# Mutations in an antibody Fv against a plant Myb-like domain-containing protein

Target, a Myb-like domain-containing protein from Mesangiospermae: MCTFQQSPKKTSEGSNGRTSMREFSEDEETLIAMMFKLVGKRWHLIAGRIPGRTAEEIEMYWTSKYSS

Starting Fv: VH: QVQLVQSGAEVKKPGASVKVSCKASGYTNTLYAIHWVRQAPGQGLEWMGYIRPSDGNTNYHQNFKDRVTMTRDTSISTAYMELSRLRSDDTAVYYCARTGNYGDIWSGFDPWGQGTTVTVSS VL: DIVMSQSPSSLSASVGDRVTITCKSSQSLLHSEYERNALAWYQQKPGKSPKLLIQWADSRESGVPDRFSGSGSGTDFTLTISSLQPEDFATYYCQQFYSGWTFGQGTKLEIK

Predicted complex (target, then binder):
Amino acid sequence: MCTFQQSPKKTSEGSNGRTSMREFSEDEETLIAMMFKLVGKRWHLIAGRIPGRTAEEIEMYWTSKYSS
Amino acid sequence: QVQLVQSGAEVKKPGASVKVSCKASGYTNTLYAIHWVRQAPGQGLEWMGYIRPSDGNTNYHQNFKDRVTMTRDTSISTAYMELSRLRSDDTAVYYCARTGNYGDIWSGFDPWGQGTTVTVSS
Amino acid sequence: DIVMSQSPSSLSASVGDRVTITCKSSQSLLHSEYERNALAWYQQKPGKSPKLLIQWADSRESGVPDRFSGSGSGTDFTLTISSLQPEDFATYYCQQFYSGWTFGQGTKLEIK
């Protein structure tokens, strides 16, 4: 089960688009959560499925959203 | 919460068709597909096929390919499975279930609909 | 199709017992890049739809008690219930989703 699906109701609230590493689209966030359940903290594997994102960006996103 | 709610039980005669609906709620993204699985009385689970609601792409198991049609109506978040030329051995509970697709790998089925009993008798 | 074979077909056990159910596939389910096996376990109680317990062979789903665990890789997989509870009376299915979708024939777990 994808843990990402349980909490978010905040998507696209920023209207400035996804030009910074802090702003991820709803589709990107869902794919990160699904991939995390598949590969865990192997950020390179997750980033390889999300065009325009680096492993470091994915790790920073995850850490800020899910680590207490 | 993510739910799949199916249409009610059906009783059909041999040779007829049945169309079962599966309404999805609690998610909207395009990374999921709807699968159909049936279970004859006292038997195991038999995969029939899937539809990806975002583009209508389908994949049917060979055993059903000539008799099954899967469609969707994205405006009401509903998938459909139609089985034609029914026989008595098509009597079963028909389930829809959701999966995620990660490019070249899939997830397990979660959630499942509550099931739709289809009885085919003369 | 990849053939999935479960054993045993049925099993009787007492509350508190450790129970194992095995599932064998006719070919490997391992995605080497992801290092995950495309194998799920489901529980089905009479009159109810199946419930996903474990996916990718060993990943327990949220809300599933930790007495349920999955193990194995390649072609041989095991579902273990470490201390059987009365509510665990059910039929258990494995499923591959590596190439197509195939279920095992099921294992009926009965409480003595």
């Amino acid at each position: 089960m994808c843990t990402f699906q349980q909490s978010p109701k905040k998507t696209s609230e920023g209207s400035n688009g996804r030009t910074s590493m802090r702003e991820f689209s709803e589709d990107e966030e869902t794919l990160i959560a699904m991939m995390f359940k598949l590969v865990g903290k192997r950020w390179h594997l997750i980033a390889g499925r999300i065009p325009g994102r680096t492993a470091e960006e994915i790790e920073m996103y995850w850490t800020s959203k899910y680590s207490s | 919460q993510v739910q799949l709610v199916q249409s009610g039980a059906e009783v059909k005669k041999p040779g007829a068709s049945v169309k079962v609906s599966c309404k999805a709620s609690g998610y909207t993204n395009t990374l999921y597909a709807i699968h159909w699985v049936r279970q004859a009385p006292g038997q195991g689970l038999e995969w029939m096929g899937y539809i990806r609601p975002s583009d209508g792409n389908t994949n049917y198991h060979q055993n059903f390919k000539d008799r099954v049609t899967m469609t969707r109506d994205t405006s009401i978040s509903t998938a459909y499975m139609e089985l034609s030329r029914l026989r008595s051995d098509d009597t079963a509970v028909y389930y829809c279930a959701r999966t995620g697709n990660y490019g070249d790998i899939w997830s397990g089925f979660d959630p499942w609909g509550q099931g739709t009993t289809v009885t085919v008798s003369s | 199709d990849i053939v999935m074979s479960q054993s045993p077909s049925s099993l009787s056990a007492s509350v508190g017992d450790r129970v194992t159910i095995t599932c064998k596939s006719s070919q490997s389910l391992l995605h080497s890049e992801y290092e995950r096996n495309a194998l799920a376990w489901y529980q089905q109680k009479p009159g109810k739809s199946p419930k996903l317990l474990i996916q990718w062979a060993d990943s327990r789903e949220s809300g599933v008690p930790d007495r349920f665990s999955g193990s194995g890789s390649g072609t041989d997989f095991t579902l273990t219930i470490s201390s059987l509870q009365p509510e665990d009376f059910a039929t258990y299915y494995c499923q591959q989703f590596y190439s197509g979708w195939t279920f095992g024939q099921g294992t009926k777990l009965e409480i003595k």

The site is largely helical, with a nonpolar surface formed by target L31, M34, M35, L38 and V39 and bordered by the basic K37, R42 and R49. All structures and binding effects described here are predicted, and none has been measured.

Antibody residues are marked HC (heavy chain) or LC (light chain), and numbering is sequential along each chain. Each design is made from and compared with the parent, the best design up to that point.

## Design 1: LC Y34->D and LC R60->K

LC Y34, in CDR-L1, rests against target M35, L38 and V39, hydrogen bonds to R49 and makes a backbone hydrogen bond to R42. LC R60, in CDR-L2, has no persistent contact. The pair is expected to reduce affinity, and the variant cannot be placed reliably. A short, charged aspartate probably covers this nonpolar patch poorly.

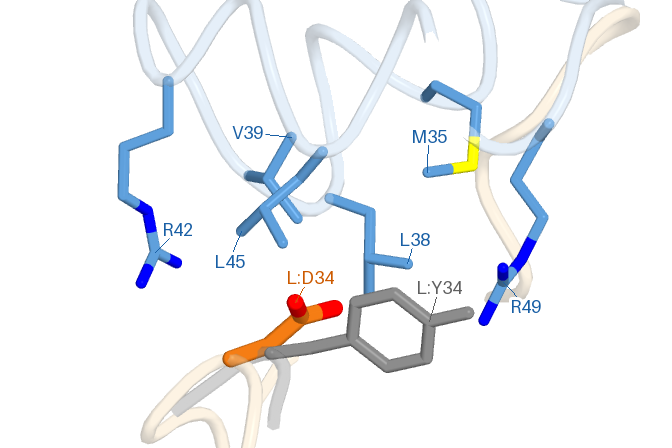
LC Y34->D overlaid on the parent pose near target M35, L38, V39 and R49, with the old side chain gray, the new one orange and target residues blue. In every panel, a dashed line is a polar contact in that particular model; a bond that most other predictions lack is treated as absent in the text.

## Design 2: LC E33->D, LC Y34->Q and LC Q55->V

LC E33 forms a salt bridge with target R49, LC Y34 covers the patch around target L38, and framework LC Q55 grazes target K37. The calculation disfavors the combination and leaves its binding mode uncertain. A shorter acid and a polar replacement for the ring may both contribute.

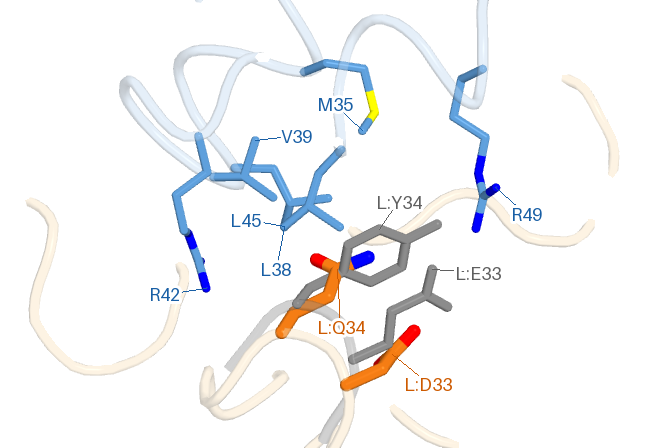
LC Y34->Q and LC E33->D overlaid on the parent pose near target L38, V39, R42 and R49.

## Design 3: HC Y32->N and LC E61->D

HC Y32, in CDR-H1, only brushes target T30, as LC E61, in CDR-L2, does target K37. Predicted affinity is essentially unchanged, and the parent is retained. Neither new residue holds a contact, suggesting that the original ones contribute little.

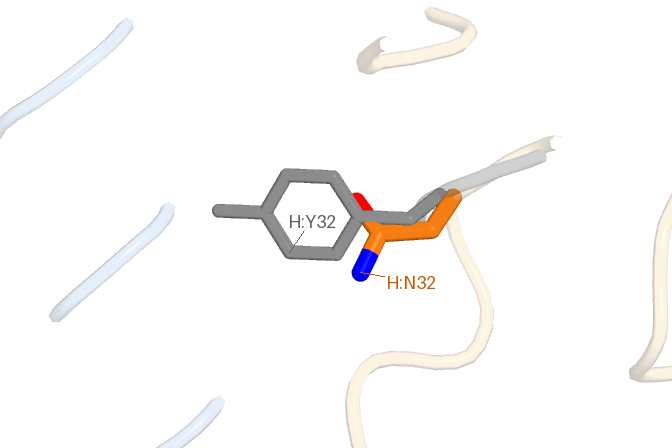
HC Y32->N, with the parent overlaid on the new pose and no target residue close enough to draw.

## Design 4: LC E61->Q

This mutation removes the charge from a side chain in marginal contact with target K37. The calculation is indifferent, and the mutation is not kept. LC Q61 has no lasting contact, while HC N29 now meets target D27. The charge appears dispensable here.

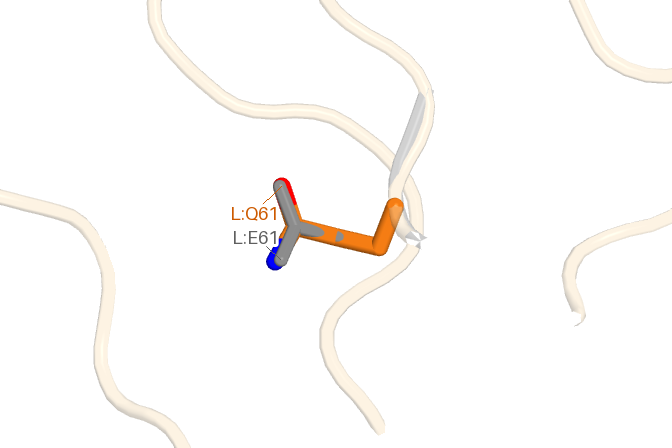
LC E61->Q, with the parent overlaid on the new pose and no target residue within drawing range.

## Design 5: LC Y34->E and LC S62->M

Glutamate replaces the ring lying over target M35, L38 and V39, and methionine replaces a noncontacting CDR-L2 serine. The result is a predicted loss, with no well-defined complex. As with aspartate, the cost of burying a charge plausibly outweighs any attraction to the nearby target arginines.

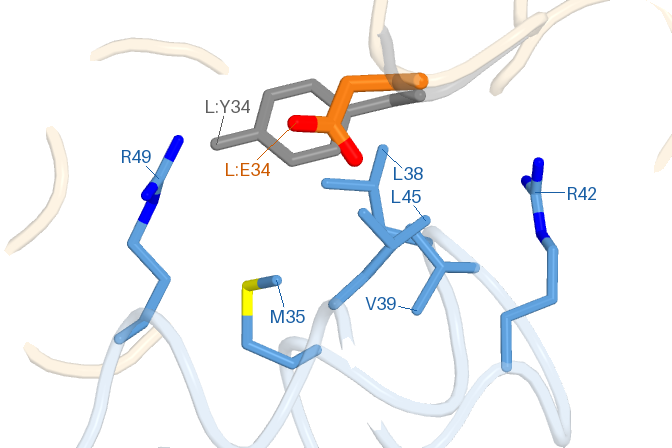
LC Y34->E overlaid on the parent pose near target M35, L38, R42 and R49.

## Design 6: LC R36->L

LC R36, in CDR-L1, lies against target L38 and hydrogen bonds to its backbone. With leucine, the modelled interface deteriorates and the placement becomes unreliable. The leucine side chain offers nonpolar surface but cannot donate a hydrogen bond, which probably accounts for the loss.

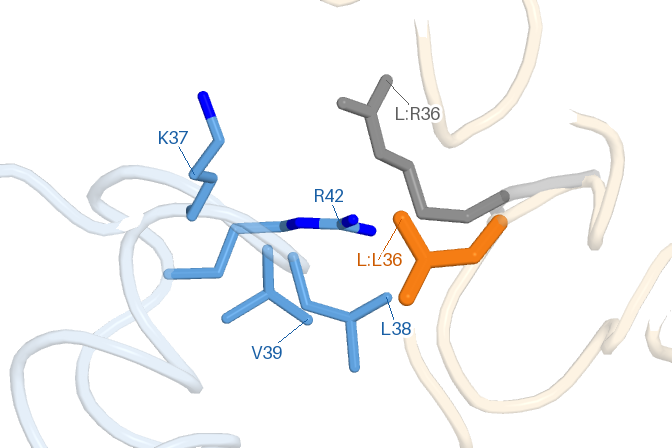
LC R36->L overlaid on the parent pose near target K37, L38, V39 and R42.

## Design 7: HC N29->T and LC R60->W

Neither HC N29, in CDR-H1, nor LC R60 consistently touches the target. Together the mutations are expected to enhance affinity, and this design becomes the parent. The new residues also lack steady contacts, so direct interactions do not explain the gain.

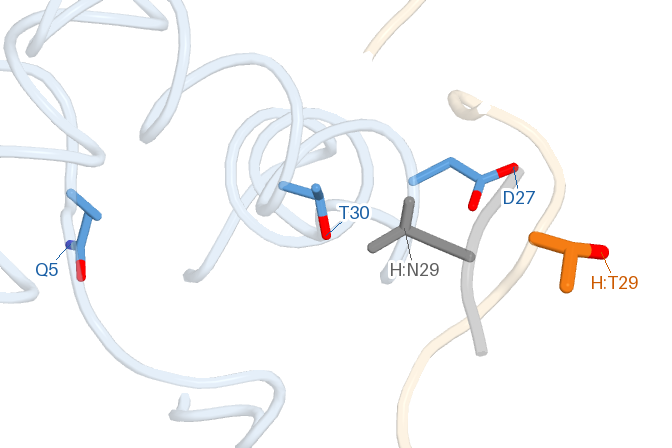
HC N29->T with target Q5, D27 and T30.

## Design 8: HC L31->F and LC Q55->Y

HC L31, in CDR-H1, sits against target D27, T30 and L31, while LC Q55 has no stable contact in this parent. The aromatic pair is disfavored by the calculation, and no dependable pose emerges. Phenylalanine may be too bulky for the space that leucine fills, although the framework mutation could also matter.

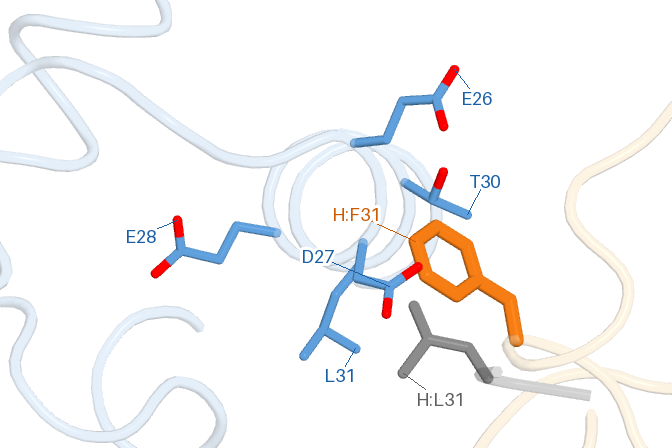
HC L31->F overlaid on the parent pose near target D27, T30 and L31.

## Design 9: HC S107->I

HC S107 lies in CDR-H3 and does not steadily engage the target. Isoleucine brings a predicted loss and an uncertain binding mode. The contacts offer no explanation, but a larger, branched side chain might disturb the loop.

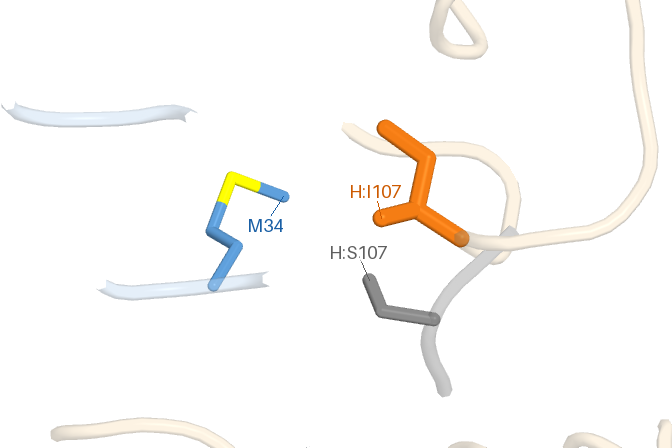
HC S107->I with target M34.

## Design 10: HC Y102->I, LC Y34->M and LC E61->W

HC Y102, in CDR-H3, covers target L31, M34 and M35 and makes a backbone hydrogen bond to R49. LC Y34 engages target L38, V39 and R42, whereas LC E61 has no regular partner. A large loss is predicted, and the complex is poorly defined. Removing the CDR-H3 ring is a plausible cause, since methionine keeps LC position 34 hydrophobic, but the effects cannot be separated.

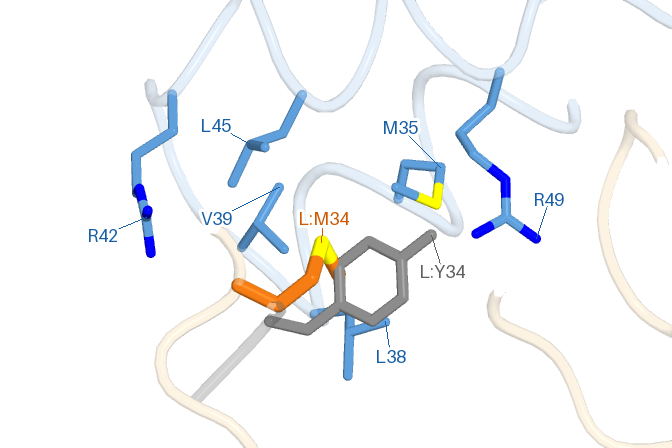
LC Y34->M with target M35, L38, V39 and R42.

## Design 11: HC T29->N, HC G100->F and LC Y34->L

The noncontacting HC T29 reverts to asparagine. HC G100, in CDR-H3, just reaches target M34, and LC Y34 lies on target L38 and V39 with a backbone hydrogen bond to R42. The calculation favors this design, which becomes the parent.

In a shifted pose, HC N29 meets target T30, HC F100 covers target L31 and M34, and LC L34 preserves the tyrosine's contacts. LC E33 gains a salt bridge to target R49, while HC Y102 leaves target M34 and M35. Phenylalanine may fill space that glycine leaves empty, though no mutation can be credited alone.

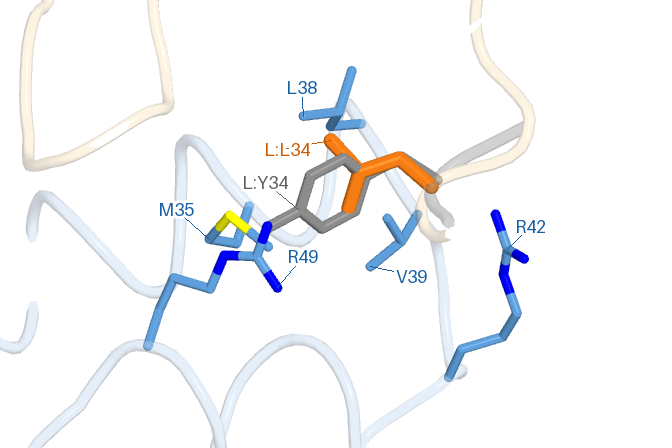
LC Y34->L with target M35, L38, V39 and R42.

## Design 12: HC N29->Y and LC R36->L

HC N29 contacts target T30, and LC R36 hydrogen bonds to the backbone of target L38. Replacing both is expected to reduce affinity. HC Y29 makes no lasting contact, LC L36 touches target L38 without the hydrogen bond, and LC L34 loses target V39. A new salt bridge from LC E61 to target K37 apparently fails to compensate. As in design 6, the missing hydrogen bond is a likely factor.

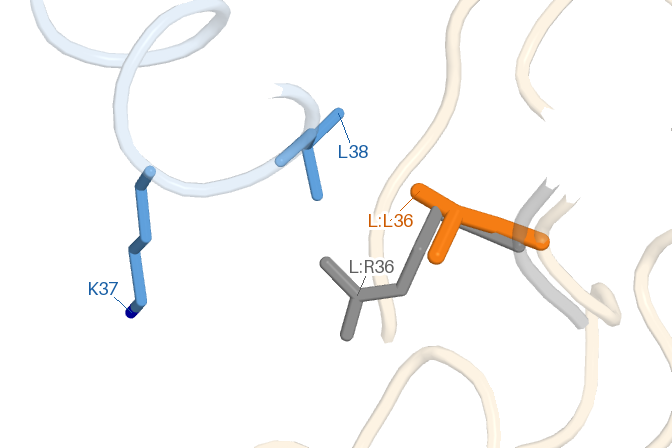
LC R36->L with target K37 and L38.

## Design 13: LC A38->Y

LC A38, in CDR-L1, has no persistent target contact. With tyrosine the modelled interface improves, and the mutation is carried forward. LC Y38 itself only skims target L38, but LC W56 gains contact with target M34 and K37, and HC Y102 with target F4. The benefit may be indirect, with the ring supporting neighboring loops.

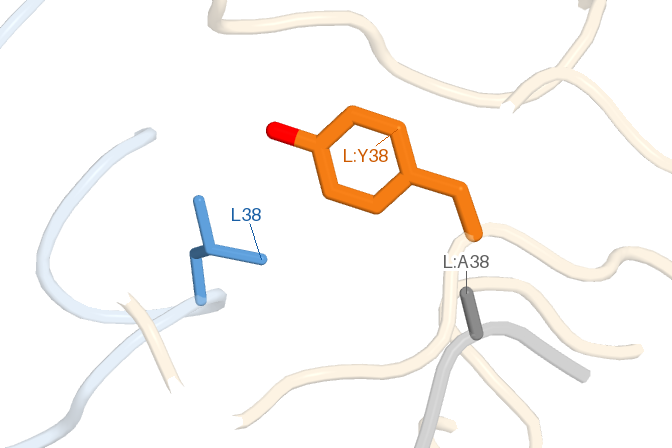
LC A38->Y with target L38.

## Design 14: HC L31->Y, HC S54->Y and HC I105->L

HC L31 nestles among target F4, D27, T30 and L31. HC S54, in CDR-H2, meets target T3, and HC I105, in CDR-H3, lies on target M35 and L38. The set gives a predicted loss. HC Y31 retains only target D27, HC Y54 disengages, and HC Y102 loses target F4. Because HC L105 keeps the isoleucine's contacts and adds target R49, the bulky tyrosines are the likelier cause.

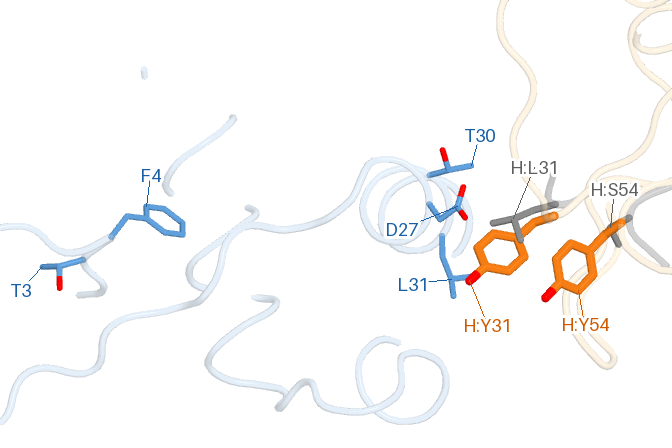
HC L31->Y and HC S54->Y with target T3, F4, D27, T30 and L31.

## Design 15: LC E33->D and LC Q55->R

LC E33 leans on target L45 while pairing with R49, and LC Q55 lightly contacts target K37. The modelled interface deteriorates. LC D33 keeps the salt bridge but not target L45, LC R55 grazes target M34, and HC Y102 loses target F4. Glutamate's extra length may matter, as may the added positive charge near a basic surface.

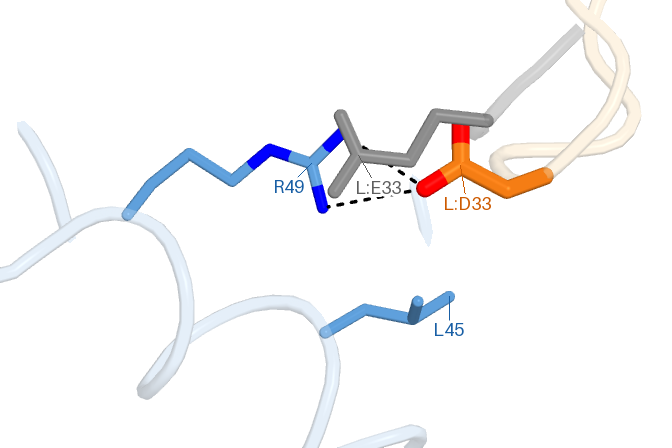
LC E33->D with target L45 and R49.

## Design 16: HC L31->Y, HC F100->I and LC W56->M

HC L31 contacts target F4, D27, T30 and L31, HC F100 covers target T30, L31 and M34, and LC W56, in CDR-L2, spans target M34, K37 and L38. The calculation strongly disfavors this design. HC Y31 keeps only target D27 and L31, HC I100 only M34, and LC M56 only L38. HC Y102, HC I105 and LC E33 also lose target F4, L38 and L45, respectively. Thinner packing across both chains probably explains the size of the loss.

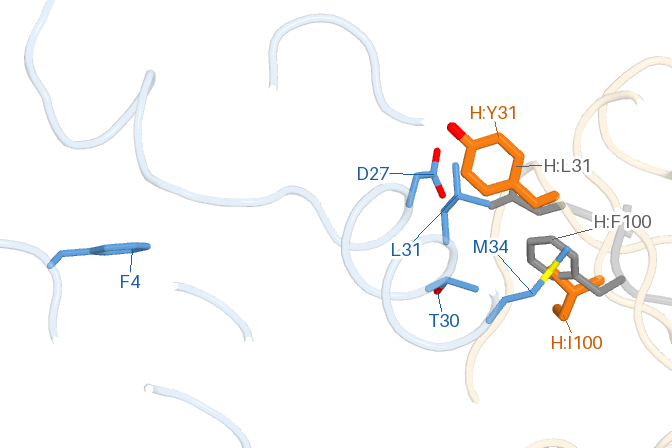
HC L31->Y and HC F100->I with target F4, D27, T30, L31 and M34.

## Design 17: LC W56->I

Here only the tryptophan spanning target M34, K37 and L38 changes. The mutation is expected to reduce affinity greatly. LC I56 reaches only target L38, and LC R36 now lies near the like-charged target R42. Hydrophobicity alone seems insufficient, as neither isoleucine nor methionine reproduces the coverage of the broad indole.

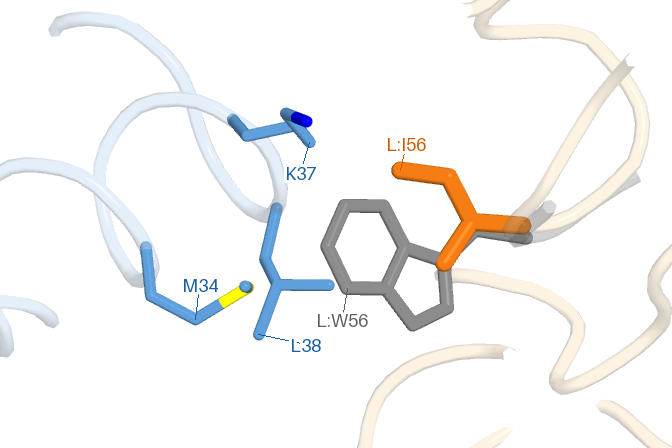
LC W56->I with target M34, K37 and L38.

## HC G100->F, LC Y34->L, LC A38->Y and LC R60->W in combination

The best design overall is design 13: VH: QVQLVQSGAEVKKPGASVKVSCKASGYTNTLYAIHWVRQAPGQGLEWMGYIRPSDGNTNYHQNFKDRVTMTRDTSISTAYMELSRLRSDDTAVYYCARTFNYGDIWSGFDPWGQGTTVTVSS VL: DIVMSQSPSSLSASVGDRVTITCKSSQSLLHSELERNYLAWYQQKPGKSPKLLIQWADSWESGVPDRFSGSGSGTDFTLTISSLQPEDFATYYCQQFYSGWTFGQGTKLEIK

It differs from the starting Fv by these four mutations and shows a large predicted gain over it. Confidence in its modelled interface is moderate.

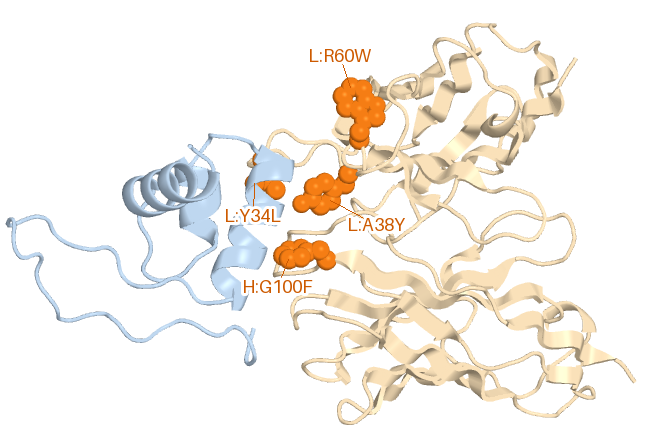
The whole final complex, with the target pale blue, the Fv pale orange and side chains that differ from the start as orange spheres.

## What the target wants from a binder

The predictions favor broad hydrophobic coverage of the helical surface. Aromatic HC F100 and HC Y102 gather around target L31, and LC W56 spans target M34, K37 and L38, with the clearest evidence supporting the tryptophan. Aliphatic side chains suit HC L31 near target T30, HC I105 on target M35 and L38, and LC L34 on target V39, where tyrosine also fits. LC Y38 appears to support this packing.

At the basic edge, the predictions favor glutamates at LC positions 33 and 35 and aspartate at HC position 104, pairing with target R49, R42 and R49, respectively. They also favor LC R36 as a hydrogen bond donor to the backbone of target L38.

Single mutations argue against an aliphatic replacement for LC W56 or LC R36, and against branched bulk at HC S107. With less certainty, because the evidence comes from combined mutations, the predictions also disfavor acids or glutamine at LC position 34, aromatics at HC position 31, a shorter acid at LC position 33, and removal of the rings at HC positions 100 and 102.